Designing a minibinder for a fungal thioesterase domain

The target is a thioesterase domain-containing protein from Xylariomycetidae.

Target sequence: MASTPDSTPSDLAHFLRIPWCAKYLNEPLVHVWAPPPSRILKPTGEDTLWSTTLNTRETFSAFIAFYNKPEQPTARVDQVRAFLTADHGLQGYPGVIHGGIVATILDEVTGLLPTLNRDRTAFPRISYMTAYLNTTYRQPVRTPATILVSATITKSEGRKLYIKGTIQDEAGTVLAEADVLFVALKHRL

Starting binder: MVIFLDLSPLAKNLYALIDEREDGKYDVWYFTRDGNIFTVSGEEADTEEEAYEILLEVAKTLAAKS

This is the structural model for those sequences.
Amino acid sequence: MASTPDSTPSDLAHFLRIPWCAKYLNEPLVHVWAPPPSRILKPTGEDTLWSTTLNTRETFSAFIAFYNKPEQPTARVDQVRAFLTADHGLQGYPGVIHGGIVATILDEVTGLLPTLNRDRTAFPRISYMTAYLNTTYRQPVRTPATILVSATITKSEGRKLYIKGTIQDEAGTVLAEADVLFVALKHRL
Amino acid sequence: MVIFLDLSPLAKNLYALIDEREDGKYDVWYFTRDGNIFTVSGEEADTEEEAYEILLEVAKTLAAKS
Repeated sequence: MASTPDSTPSDLAHFLRIPWCAKYLNEPLVHVWAPPPSRILKPTGEDTLWSTTLNTRETFSAFIAFYNKPEQPTARVDQVRAFLTADHGLQGYPGVIHGGIVATILDEVTGLLPTLNRDRTAFPRISYMTAYLNTTYRQPVRTPATILVSATITKSEGRKLYIKGTIQDEAGTVLAEADVLFVALKHRL
Repeated sequence: MVIFLDLSPLAKNLYALIDEREDGKYDVWYFTRDGNIFTVSGEEADTEEEAYEILLEVAKTLAAKS
């Protein structure tokens, strides 16, 4: 069996070669989403930001998501996590990710939860819109670096979905966090 | 040394990554694919030959399940 680079999930391979990341991925119930949907440019131009603009060697060179498979096939997934490798093209001050990009990371990864649960049929196939993204900056998010981003549903009430997002480094230090409210639209997709 | 393998001829949707560590041992990652969803498992091998033997055994096991 010869290696065939075109069939390689290169982002997954990237994180498997980073020991502290690989530990999260090598767990019995973990499903790896590689690439997450926003990394795929749609014919309509949907997701241009994450599939193209922020998908370069100089910005986010790698991005995967992962979650624990629920025991019940239709059960809601309450947490999704992601690894991202960020590079110099995202800096505000030298070596520090621009604060607006930190918020963009948190918005993207928290948004994976409604997307995943729709794809799993745990939620109706209805669009969600961000009502607020309350971002708290605790320490600089350095670049270049690989980060762990976590998104957890904290509450679900009718059309409202409350999600807590965090960005952590290898040591587990919370660098930034967000409290996010998504609201389900009444329209079908 | 890093080797990526498309093992789909041996077992449906099977792929692997063999990554030689600095200590001379090998991380043997194998994963099955369903669209954009992968399930990943890792094993350690002492030699490159053992890494391939692990992957052949995995492929046989998965092929028997189909």

Every structure and binding outcome here comes from computation, and none has been measured.

The starting binder is our template, the design to beat. Is F4N/D6L/Y15T predicted to be beneficial, detrimental or neutral? Result: strongly detrimental. On the binder's first strand, F4 lies against target T8 and P9, whereas N4 only grazes target T4 and S7. T15 still reaches target S7, and position 6 contributes little either way. Binder F31 also loses target P9, so poorer nonpolar cover of that proline may be part of the cost.

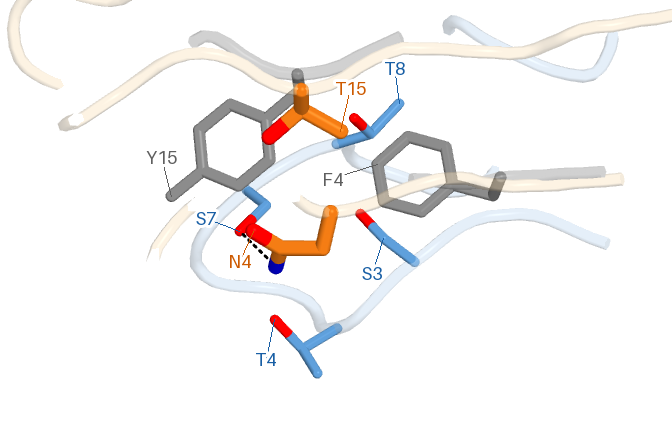
F4N and Y15T near target T4, S7 and T8, with old side chains gray, new ones orange and target residues blue. These views use one predicted model apiece and draw its polar contacts as dashes; the text counts only contacts that most of the models share.

Is the L7Y/D19E/N36K candidate expected to bind better than the template? Result: no, far worse. It has no reliable pose. In the template, D19 forms a salt bridge with target R17, and loop residue N36 makes a backbone hydrogen bond with target A34. We cannot tell which substitution does the damage.

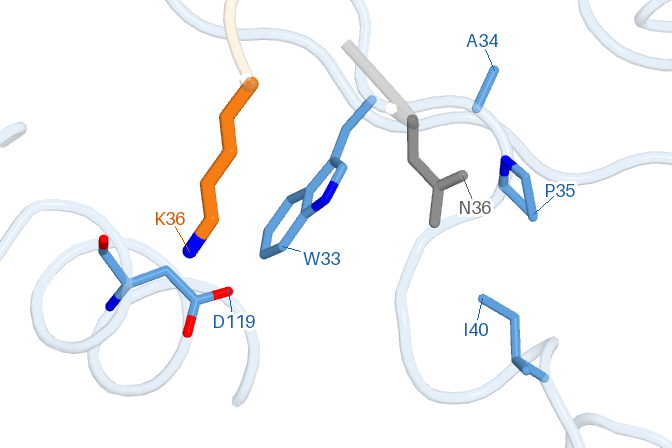
N36K beside target W33, A34 and P35.

Following F4L/F31D/F38Y/G42D, how does predicted binding compare? Result: it is much weaker. The model cannot place this binder with confidence. Template F31 and F38, on the third and fourth strands, share target P9 and L12. Putting a charged aspartate on that greasy patch is probably costly, though the other substitutions may contribute.

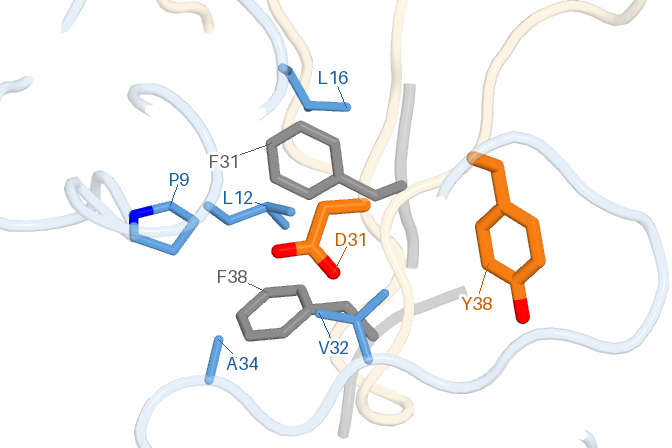
F38Y and F31D near target P9, L12, L16 and A34.

What does P9Q do to the binder's predicted affinity? Result: nothing meaningful. Neither proline nor glutamine at this first-strand position keeps a steady hold on the target, which probably explains the indifference. The template stays.

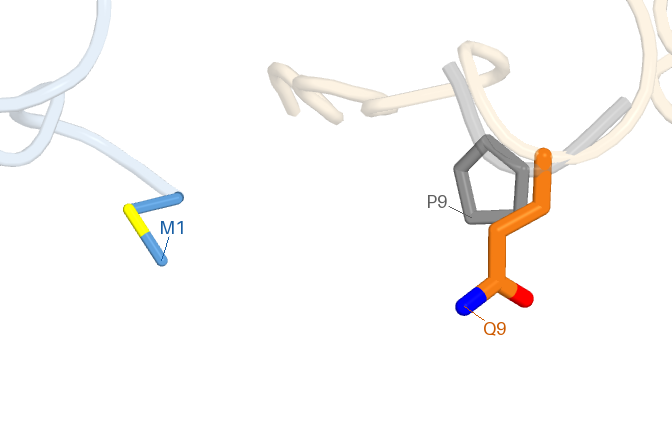
The binder's P9Q, shown with target M1.

Which label fits the prediction for F4I/W29F/F31M/I37M: beneficial, detrimental or neutral? Result: beneficial. I4 keeps target T8, F29 keeps target L16 and A22, and M31 keeps target L12 and L16, although each gives up some contact. M37 stays on target W33 and trades H31 for Y67. Smaller or more flexible nonpolar side chains may fit more comfortably, but none can take the credit alone. This becomes the template.

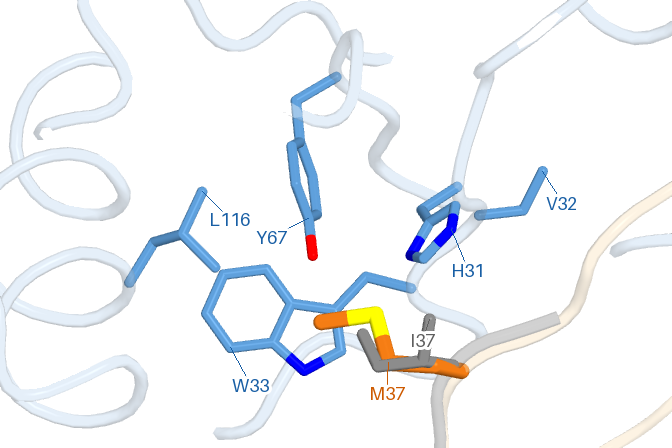
I37M among target H31, V32, W33 and Y67.

Does V2N/D19V/G42S make a better binder in the model? Result: yes. The pose shifts. N2 hydrogen-bonds through the backbone at target R17, and V19 rests against that arginine in place of the salt bridge, which is evidently dispensable here. Serine adds a hydroxyl at position 42, which still hydrogen-bonds to target N26. Binder I4 gains target A13, while N36 loses its backbone bond to target A34. All three substitutions carry forward.

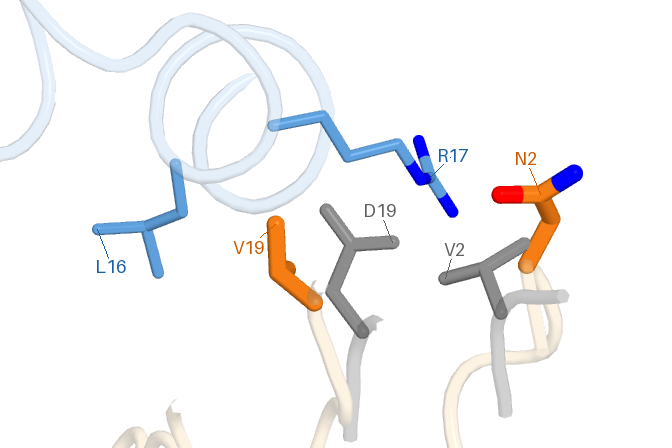
V2N and D19V beside target L16 and R17.

Following M37I, how does the candidate compare with the template? Result: it is predicted to bind comparably. Isoleucine keeps target W33 and Y67 and exchanges V32 for H31. Either nonpolar side chain seems to suit these aromatic rings, so the earlier gain probably owed little to I37M. The template keeps M37.

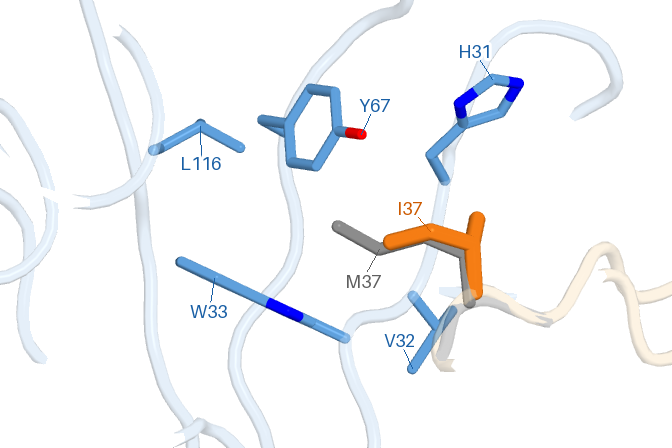
M37I near target H31, V32, W33 and Y67.

What does V19M/R33D/T39Y/S42Y do to computed affinity? Result: it lowers it sharply. Binder R33 hydrogen-bonds to the backbone of target S7, but the short, acidic D33 makes no lasting contact. Y42 merely leans on target N26, where serine made a hydrogen bond. M19 adds target L16 and Y39 stays on target H31, while binder L17 slips off target A13 and R17. The lost hydrogen bonds are plausible causes, though untested separately.

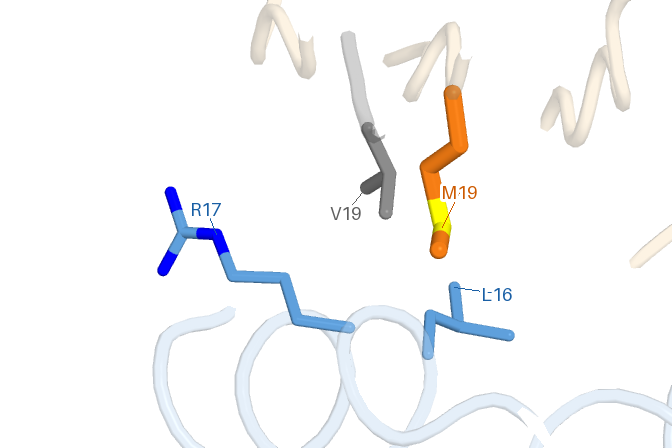
V19M next to target L16 and R17.

Is L17F expected to be beneficial, detrimental or neutral? Result: strongly detrimental. On the second strand, leucine touches target A13 and R17, whereas phenylalanine sits on target L16 and R17. Binder I4 loses target T8 and A13, and V19 loses target R17, despite new hydrogen bonds from binder N36. The ring may be too bulky to let its neighbors settle against the target helix.

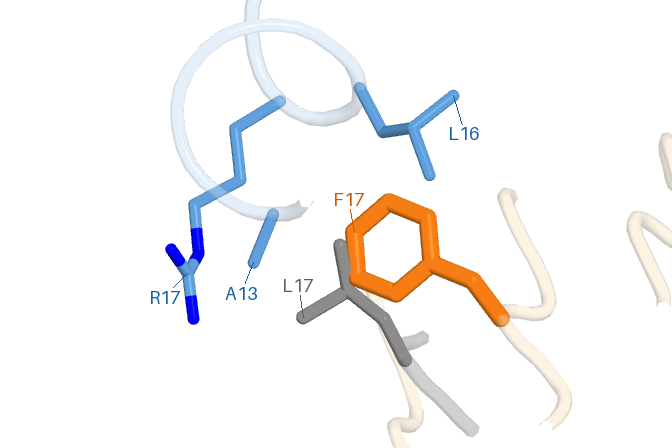
L17F against target A13, L16 and R17.

Would Y15A/F38S/T39M outperform the template in the predictions? Result: no, it falls far short. No dependable pose emerges. Template Y15 covers target T8 and P9, T39 touches target H31, and F38 covers target P9, L12 and A34. Removing both rings probably strips away much of the nonpolar contact surface.

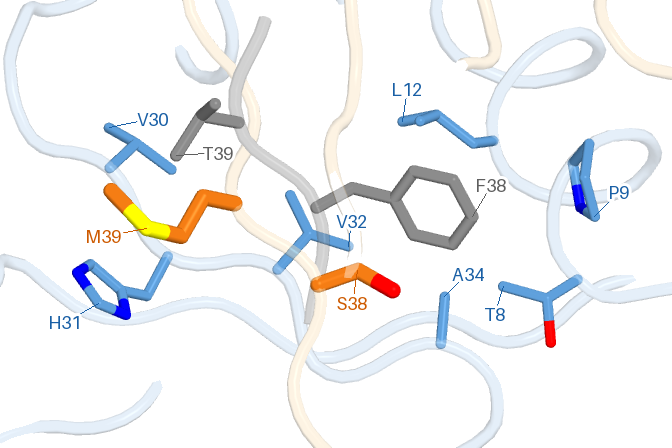
F38S and T39M near target P9, L12, H31 and A34.

Following V40S, how does modelled binding compare? Result: it is far weaker. The pose becomes uncertain. On the fourth strand, V40 nestles against target L12, L16 and N26. Serine is smaller and polar, so it probably covers the leucines poorly, and it may also weaken the strand, since valine favors sheet structure.

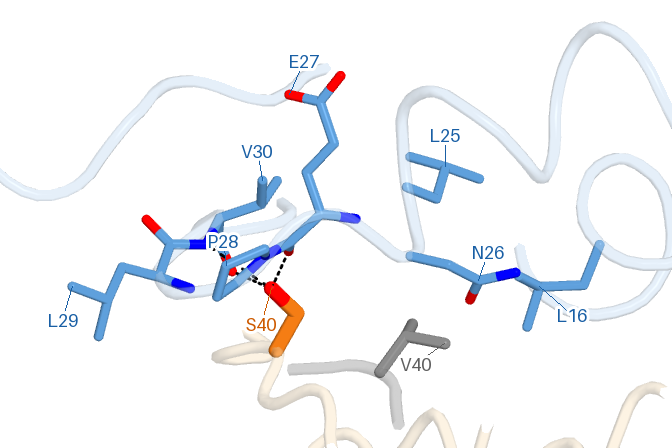
V40S near target L16, L25, N26 and V30.

What does L17R/E22D/F38L do to predicted affinity? Result: it lowers it greatly. The binder finds no convincing placement. Arginine at binder position 17 would bring positive charge close to the target's own R17, and L38 offers less surface than phenylalanine. Either could matter more than the change at loop residue E22, which has no steady target contact.

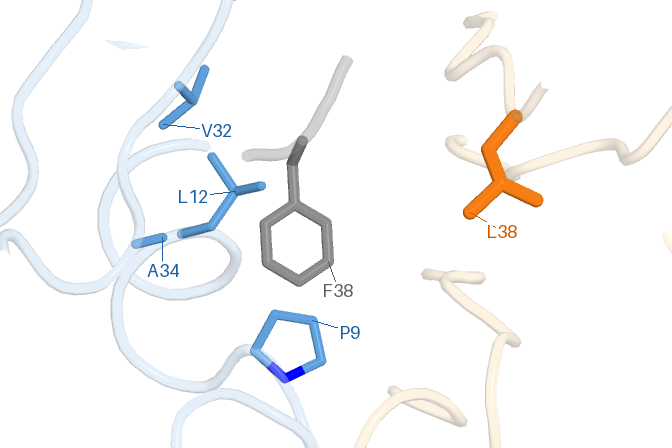
F38L beside target P9, L12, V32 and A34.

How should we label the prediction for R33S/F38Y/T39V: beneficial, detrimental or neutral? Result: strongly detrimental. The pose is again unreliable. Serine may be too short to reach target S7 as R33 does, and tyrosine brings a hydroxyl to the nonpolar site at target P9, L12 and A34. Valine removes a hydroxyl beside target H31. Their effects cannot be separated.

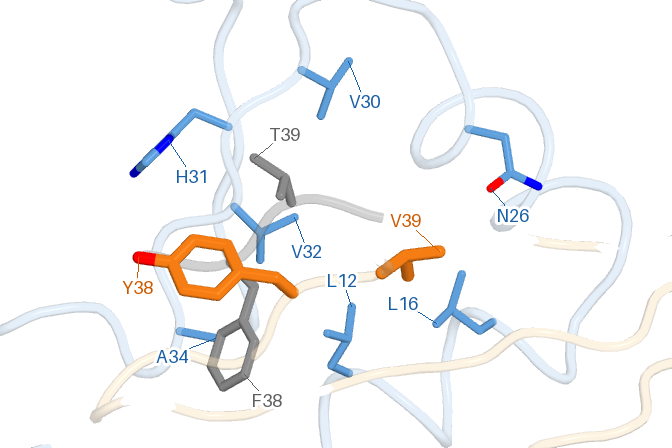
F38Y and T39V near target L12, H31, V32 and A34.

Is the I3K candidate predicted to be a better binder? Result: yes. Both isoleucine and lysine at this first-strand position only brush target R17, so the contacts do not explain the gain. The template takes on K3.

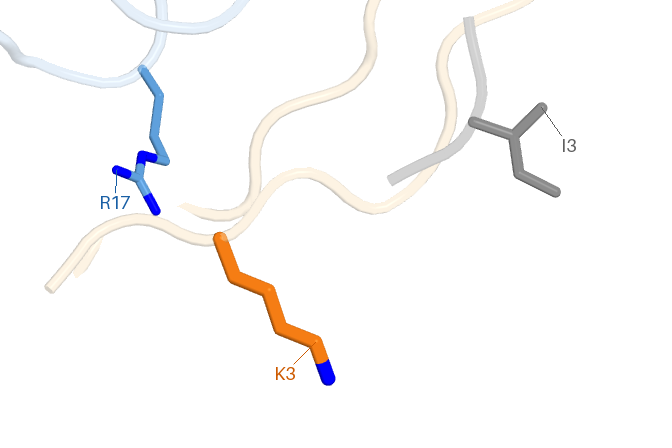
I3K beside target R17.

Following L7I/M31F/S41V, how does expected binding compare? Result: it is much worse. Template L7 touches target T8 and A13, but I7 loses that grip. F31 meets the same target P9, L12 and L16 as methionine, and position 41 still only skims target N26. Binder Y15 and V40 also lose contacts. Isoleucine's different branching may be at fault, though the rigid ring at 31 could contribute.

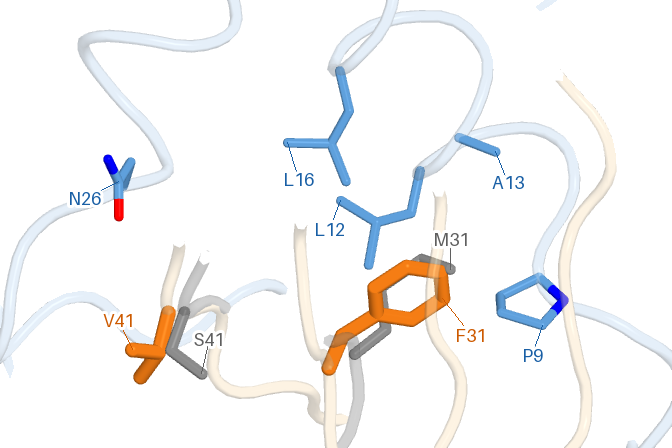
M31F and S41V near target P9, L12, L16 and N26.

The best design overall is therefore the I3K candidate, carrying V2N/I3K/F4I/D19V/W29F/F31M/I37M/G42S. It has a confidently modelled interface and is predicted to bind far better than the starting binder.

Final binder: MNKILDLSPLAKNLYALIVEREDGKYDVFYMTRDGNMFTVSSEEADTEEEAYEILLEVAKTLAAKS

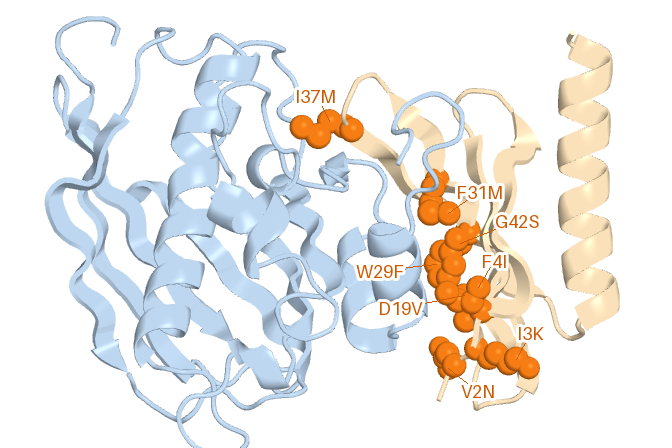
The final complex, with the target pale blue, the binder pale orange and side chains that differ from the start as orange spheres.

What does this target want from a binder? The predictions favor a sheet that lays nonpolar side chains over target P9, L12, A13 and L16. Single substitutions give the clearest evidence, favoring leucine over a bulkier ring at binder position 17 and valine over serine at 40. Binder F38 covers the same patch and pairs its backbone with target V32. Every candidate replacing it fares badly, although always alongside other changes. Binder I4, L7, Y15, F29 and M31 complete the cover, and either methionine or isoleucine at 37 serves against target W33 and Y67.

Around the edge, the favored design has hydrogen bonds from binder N2 to the backbone of target R17, from R33 and Y15 to the backbone of target S7, and from S42 to target N26. Binder V19 rests on target R17 without needing a salt bridge, and lysine is preferred to isoleucine at 3 for reasons that remain unclear. The predictions argue against extra bulk at 17 and a small polar residue at 40 and, more tentatively, against charges on the nonpolar patch, replacing F38, or giving up the hydrogen bonds at the edge.